# Reading the interface of a minibinder for a DUF5615 protein

The target is a DUF5615 domain-containing protein from Thermoleophilia, or possibly one domain of it. Its site combines a charged helix, neighboring strands and arginine-bearing loops.

Target sequence: MNLLLDEMLSAVIAEQLRIRDHDAAAVDERADLRGLADIDLFERAQVEERAVVTYDRDDFLTLDRRYRDHGRDHHGIVIVNPRRFPQGAGTIGALVAALEALLATGPPYPSFVHWLH

Starting minibinder, 82 residues: QTVDPAGKTEAELYRELRPLRGDTAKELLRENGFAPDSPVSREILDAAVGTAAYLLHQSGQITAEDFEDDVLDRMAKERARQ

Computed backbone of the complex, before any changes:
Amino acid sequence: MNLLLDEMLSAVIAEQLRIRDHDAAAVDERADLRGLADIDLFERAQVEERAVVTYDRDDFLTLDRRYRDHGRDHHGIVIVNPRRFPQGAGTIGALVAALEALLATGPPYPSFVHWLH
Amino acid sequence: QTVDPAGKTEAELYRELRPLRGDTAKELLRENGFAPDSPVSREILDAAVGTAAYLLHQSGQITAEDFEDDVLDRMAKERARQ
Repeated sequence: MNLLLDEMLSAVIAEQLRIRDHDAAAVDERADLRGLADIDLFERAQVEERAVVTYDRDDFLTLDRRYRDHGRDHHGIVIVNPRRFPQGAGTIGALVAALEALLATGPPYPSFVHWLH
Repeated sequence: QTVDPAGKTEAELYRELRPLRGDTAKELLRENGFAPDSPVSREILDAAVGTAAYLLHQSGQITAEDFEDDVLDRMAKERARQ
């Protein structure tokens, strides 16, 4: 499973995951991805075969529904629980640990939507 | 009080979940200073139950904790907007 962290997540998270031999990229470190609307970012994630990691639950659930309605598969959505992982520098270590634990188990099913705890 | 998702549509799951989750959500709303019968609170409830119904239909599982965290998040976003 390969990850794409949206702009709400620090690129340091992706760097730490790569140090641990996982394939992770962040929007913040990719000039070609910065400023894309969520639909365009999600399309790019499919080209790169990546699950999107995001705090933006409603927009990405809408994209999941749109894909299902058109019979399209996707590489997954990981929704970060903001109650467990408040935005900010203090949560980088916790997010790295939680995402690495998820990567160790693998994707739960095709076109998954997963609420990260 | 768990809803069984087998053989049900998303709409059927929503109708079954809303009464059960409505009571839980009303308490959370009240504890956080939202009047449970206000239009804003109805929107928060409907959105959170809709998300729960969607995820239950999709994966067959959603926890009470996931639902409660969703309601809390929606209230926090509403406060920031005010």

At the outset, binder helices 1 and 2 meet target Leu61, Asp64, Arg65 and Arg68. Binder helix 3 faces target Arg57, Asp58, His117 and the loop from Asn81 to Arg84.

Every structure and every change in binding here comes from computation, not measurement. Each variant is built on, and compared with, the best design so far, called the template.

## Helices 2 and 3 across the site

Problem: What does Tyr54→Arg/Glu65→Lys, in binder helices 2 and 3, do to the complex?

Solution: The pair is predicted to destabilize it severely. In the template, Tyr54 rests against target Leu61, Asp64 and Arg65, hydrogen bonding to Asp64 and the Arg65 backbone, while binder Glu65 forms a salt bridge with target Arg84. The variant cannot be placed reliably on the target. Both replacements bring positive charge toward arginines, so either could be responsible.

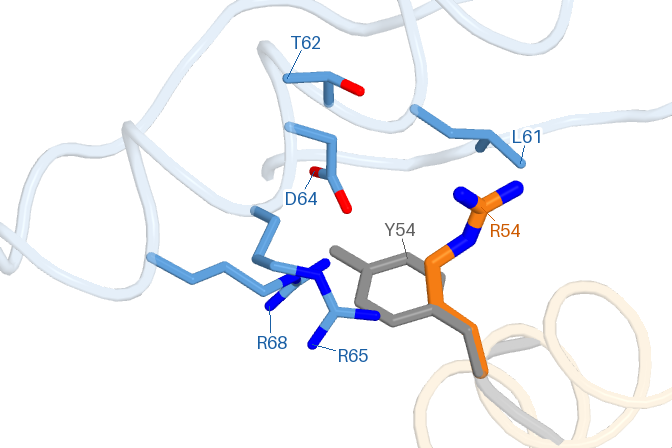
Tyr54→Arg is overlaid on the template's pose near target Leu61, Asp64 and Arg65, with the old side chain gray, the new one orange and target residues blue. In every panel, a dashed line is a polar contact in that particular model; a bond that most other predictions lack is treated as absent in the text.

Problem: How does Pro5→Ala/Asp69→Glu, in a binder loop and helix 3, fare?

Solution: This variant is expected to be a much weaker binder, and its position on the target is uncertain. Binder Pro5 has no lasting target contact, whereas Asp69 hydrogen bonds to target Asn81 and lies against Asn81 and Arg83. The longer glutamate may spoil that fit, though losing the proline could also matter.

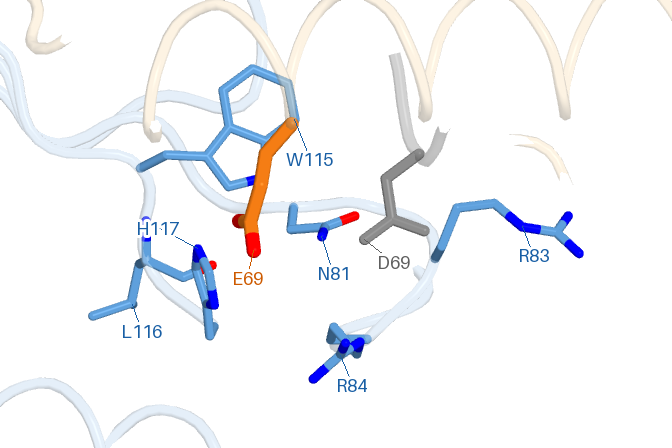
Asp69→Glu is overlaid on the template's pose beside target Asn81, Arg83 and Arg84.

## Helix 3 opposite target Arg57 and Asp58

Problem: What follows from the charge reversal Asp70→Arg?

Solution: It is computed to be highly unfavorable. Binder Asp70 sits against target Arg57 in a salt bridge. No dependable arrangement emerges for the variant, but trading that attraction for repulsion between arginines is a likely cause.

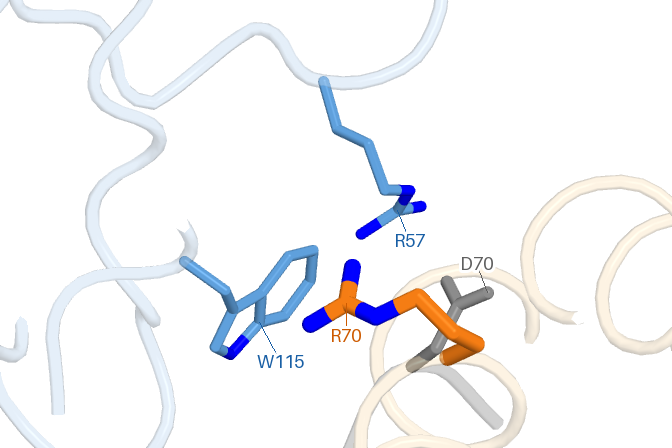
Asp70→Arg is shown on the template's pose with target Arg57 and Trp115.

Problem: One helical turn along, what is the effect of Arg74→Trp?

Solution: A far weaker binder is expected. Binder Arg74 lies near the like charge of target Arg57, yet also forms a salt bridge with target Asp58. Tryptophan is bulky and cannot pair with an acid in that way, which may be why the variant has no well-defined placement.

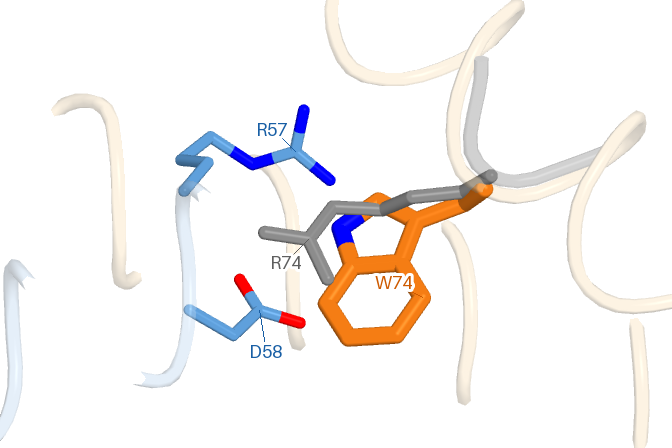
Arg74→Trp is shown on the template's pose with target Arg57 and Asp58.

Problem: And with a smaller ring, Arg74→His?

Solution: This replacement is predicted to destabilize the complex, though less severely. The binding geometry is again unresolved. Histidine is mostly uncharged, so losing the bridge to target Asp58 seems a better common explanation than bulk alone.

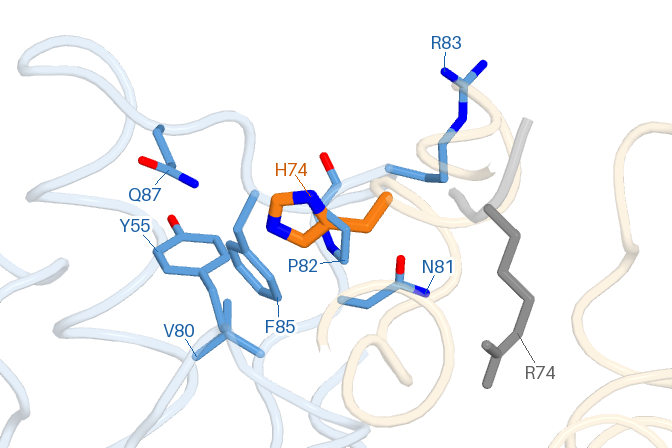
Arg74→His is overlaid on the template's pose, with target Tyr55, Asn81, Pro82 and Arg83 among the residues drawn.

Problem: What about an acid at the same position, Arg74→Glu?

Solution: The change is computed to be very unfavorable, with no trustworthy model of the complex. Glutamate could attract target Arg57, but would repel target Asp58. Together, the replacements at binder position 74 suggest that pairing with that aspartate outweighs the nearby like charge. The starting design remains the template.

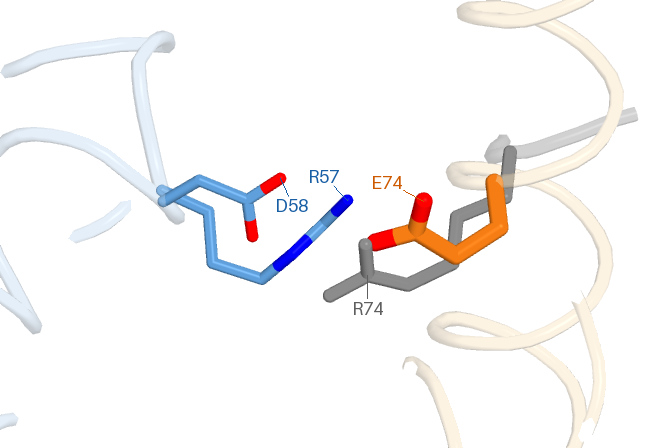
Arg74→Glu appears on the template's pose beside target Arg57 and Asp58.

## Helix 2 along the target helix

Problem: How does the complex respond to Gln58→Arg in binder helix 2?

Solution: The replacement is predicted to stabilize it greatly, and the variant becomes the template. Binder Gln58 simply leans on target Arg68. Arginine keeps that contact, adds a salt bridge to target Asp64 and hydrogen bonds to the backbone of target Ser111, while its own backbone bonds to target Tyr109. Its reach and charged tip apparently more than repay the cost of lying near Arg68.

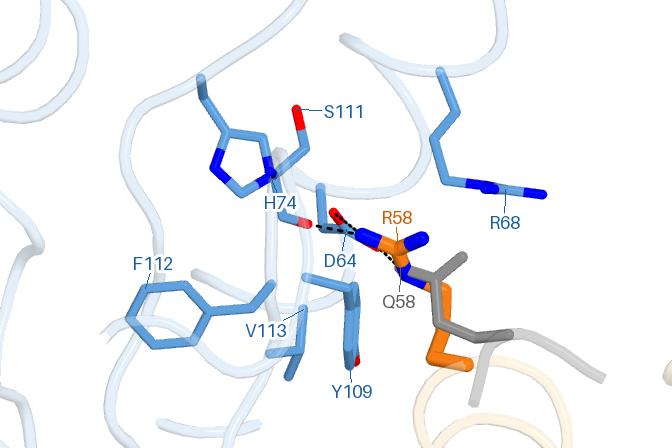
Gln58→Arg is shown among target Asp64, Arg68, Tyr109 and Ser111.

Problem: Next door in the binder, what does His57→Phe do?

Solution: It is computed to be roughly neutral, so the template stays. Histidine only grazes target Arg68, while phenylalanine settles against it. Aromatic rings often pair well with arginine, but this closer contact brings no clear predicted gain.

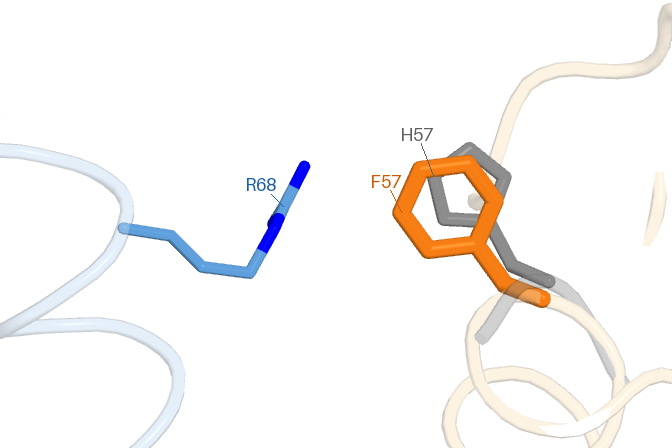
His57→Phe is shown beside target Arg68.

Problem: What comes of Ala53→Met, also in helix 2?

Solution: The variant is expected to be a much weaker binder. Binder Ala53 makes no persistent target contact, and the variant cannot be positioned with confidence, so contacts do not explain the result. Methionine may simply be too large for the space.

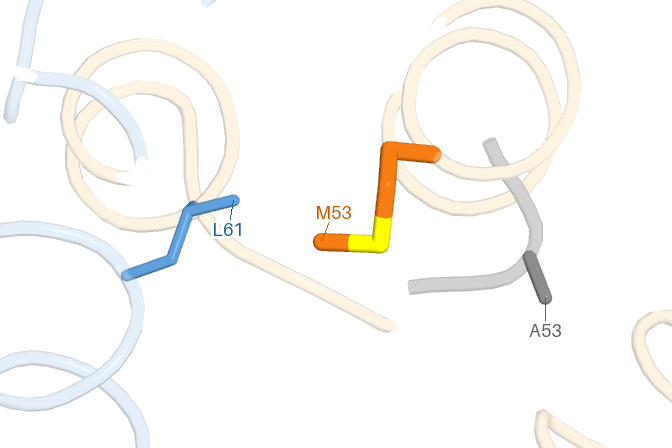
Ala53→Met is overlaid on the template's pose near target Leu61.

## The rim of the interface and beyond

Problem: What happens when Glu65→Asp shortens an acid in binder helix 3?

Solution: It is predicted to destabilize the complex sharply. In this template, Glu65 only brushes target Arg84, and the aspartate brushes target Asn81 instead. Elsewhere, binder Asp66 loses its hydrogen bond to target His117, and binder Asp70 no longer packs against target Arg57. The cost may therefore come from a shift in how helix 3 sits.

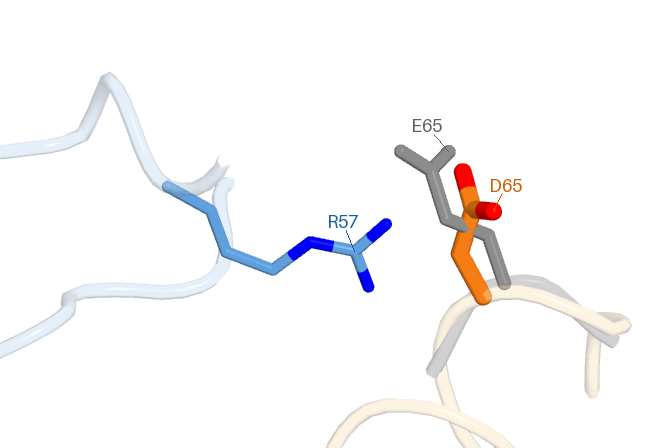
Glu65→Asp is shown with target Arg57, the earlier binder laid onto the variant's pose.

Problem: How does His57→Phe/Met75→Ile, in helices 2 and 3, compare with the template?

Solution: The combination is computed to be favorable, and both replacements are carried forward. Binder Phe57 again lies against target Arg68, and binder Asp70 gains a hydrogen bond from its backbone to target Arg57. Neither methionine nor isoleucine at binder position 75 holds a target contact. Since His57→Phe alone is neutral, Ile75 probably contributes indirectly, by itself or together with Phe57.

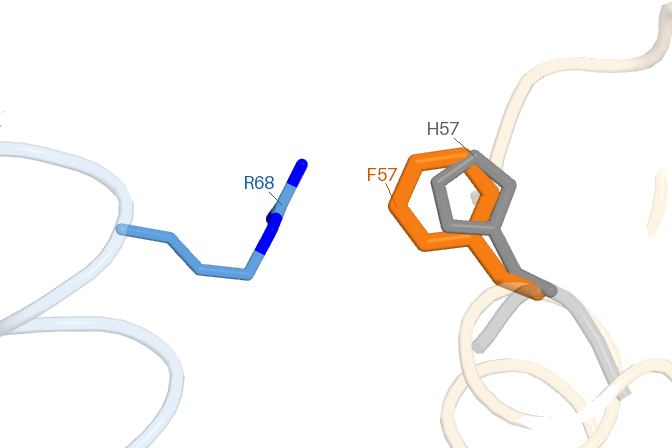
His57→Phe in the paired variant is shown next to target Arg68.

Problem: What is the effect of Pro19→Ala in binder helix 1?

Solution: A stronger binder is expected, and this variant takes over as the template. Neither residue has a steady contact with the target, and binder Phe57 even loses its packing against target Arg68, so the contacts offer no explanation. Proline interrupts a helix's backbone hydrogen bonding, and alanine may give a more regular helix 1.

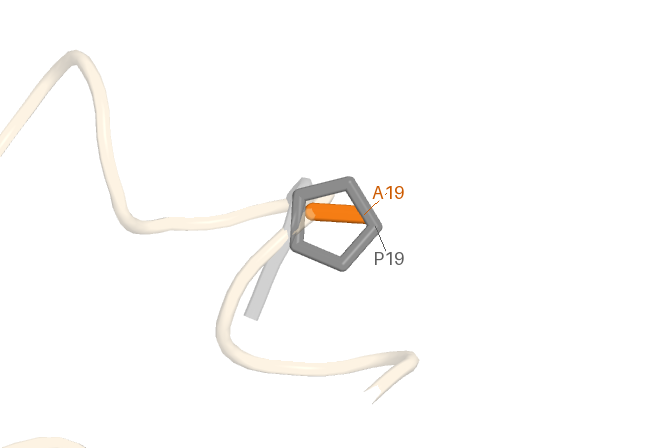
Pro19→Ala is shown with no target residue near enough to draw.

## Around target Leu61, Asp64 and Trp115

Problem: What does Thr51→Tyr in binder helix 2 bring?

Solution: The replacement is computed to be strongly unfavorable. Binder Thr51 skims target Arg57, Asp58 and Leu61. Tyrosine presses against target Arg57, Leu61 and Trp115, but binder Leu55 loses its hold on Leu61. The large ring seems to displace a neighbor that suits this hydrophobic patch better.

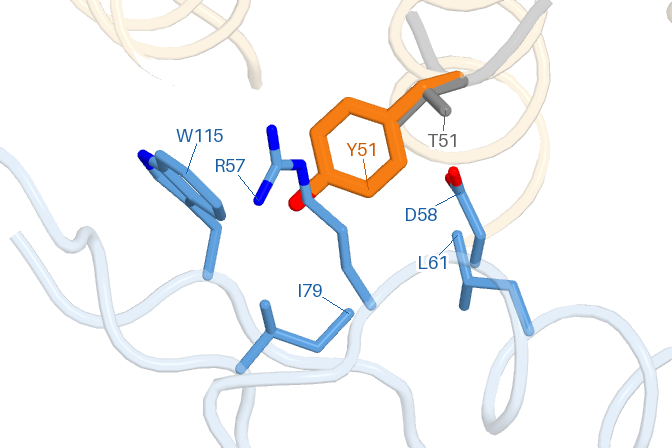
Thr51→Tyr is shown among target Arg57, Asp58, Leu61 and Trp115.

Problem: Where does Asp70→Trp/Lys77→Asn, both in helix 3, leave the design?

Solution: The variant is expected to be a weaker binder. Binder Trp70 lies against target Arg57 and Trp115 but lacks aspartate's salt bridge and backbone hydrogen bond to Arg57, while binder Asn77 removes a like charge near that arginine. Binder Thr51, Arg58 and Ser59 gain contacts, yet hydrogen bonds vanish from binder Asp66 to target His117 and from binder Asp69 to target Asn81. Added packing apparently cannot offset these polar losses, although the two replacements cannot be judged separately.

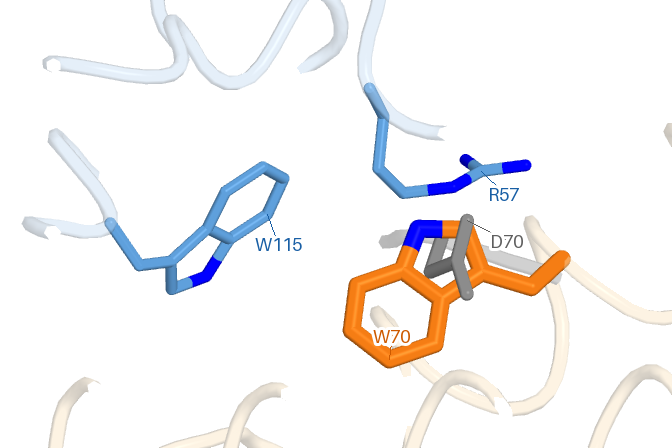
Asp70→Trp is shown beside target Arg57 and Trp115.

Problem: How does Leu55→Arg in helix 2 turn out?

Solution: It is predicted to destabilize the complex. Binder Leu55 touches target Leu61 and Trp115, whereas arginine keeps only Trp115. Binder Thr51 gains packing against target Arg57, but binder Asp66 loses its contacts with target Trp115 and His117. A long, charged side chain probably fits this nonpolar spot poorly.

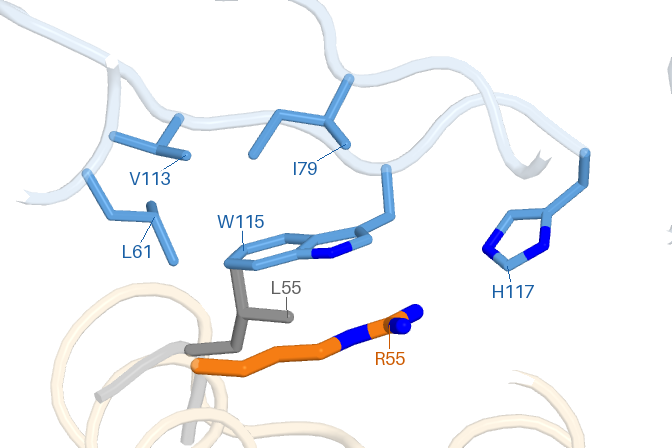
Leu55→Arg is shown with target Leu61, Val113, Trp115 and His117.

Problem: What results from Glu10→Gln/Arg58→His, in helices 1 and 2?

Solution: The pair is computed to be very unfavorable. Binder Glu10's salt bridge with target Arg65 fades to a glancing touch. Binder His58 still meets target Arg68, but lacks arginine's links to target Asp64, Tyr109 and Ser111. Contacts also rearrange around binder Leu55, Asp66 and Asp70. The lost charge pairing plausibly explains the result, with each replacement's share unknown.

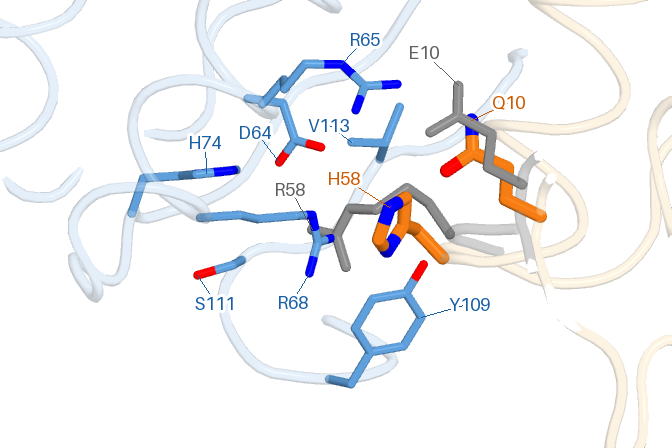
Glu10→Gln/Arg58→His is shown with target Asp64, Arg65, Arg68, Tyr109 and Ser111.

## The interface as a whole

The best design carries Pro19→Ala/His57→Phe/Gln58→Arg/Met75→Ile. It is expected to be a much stronger binder than the starting design, and its interface is modelled with confidence.

Final sequence: QTVDPAGKTEAELYRELRALRGDTAKELLRENGFAPDSPVSREILDAAVGTAAYLLFRSGQITAEDFEDDVLDRIAKERARQ

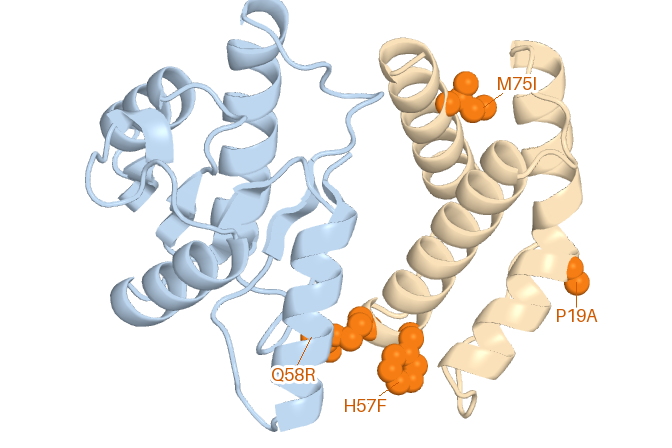
The final complex is shown with the target pale blue, the binder pale orange and side chains that differ from the start as orange spheres.

So what does this target want? Along its helix, the predictions favor matched charges around a hydrophobic center. Binder Arg58, the clearest single gain, reaches target Asp64, Tyr109 and Ser111, while binder Glu10 pairs with target Arg65. The binder's aromatic Tyr54 and aliphatic Leu55 cover target Leu61, with the leucine also meeting target Trp115.

On binder helix 3, the predictions favor acids: Asp66 for target Trp115 and His117, Asp69 for target Asn81, and Asp70 and Asp73 for target Arg57. Binder Leu72 adds packing against target Arg83, and binder Arg74 supplies the positive partner for target Asp58. Away from the contact surface, they favor binder Ala19, and Ile75 in company with Phe57.

The predictions argue against bulky side chains at binder positions 51 and 53, arginine at 55, a shorter acid at 65, and giving up the salt bridges at 70 or 74. On this surface, they favor keeping charge pairs and hydrogen bonds intact over adding packing at their expense.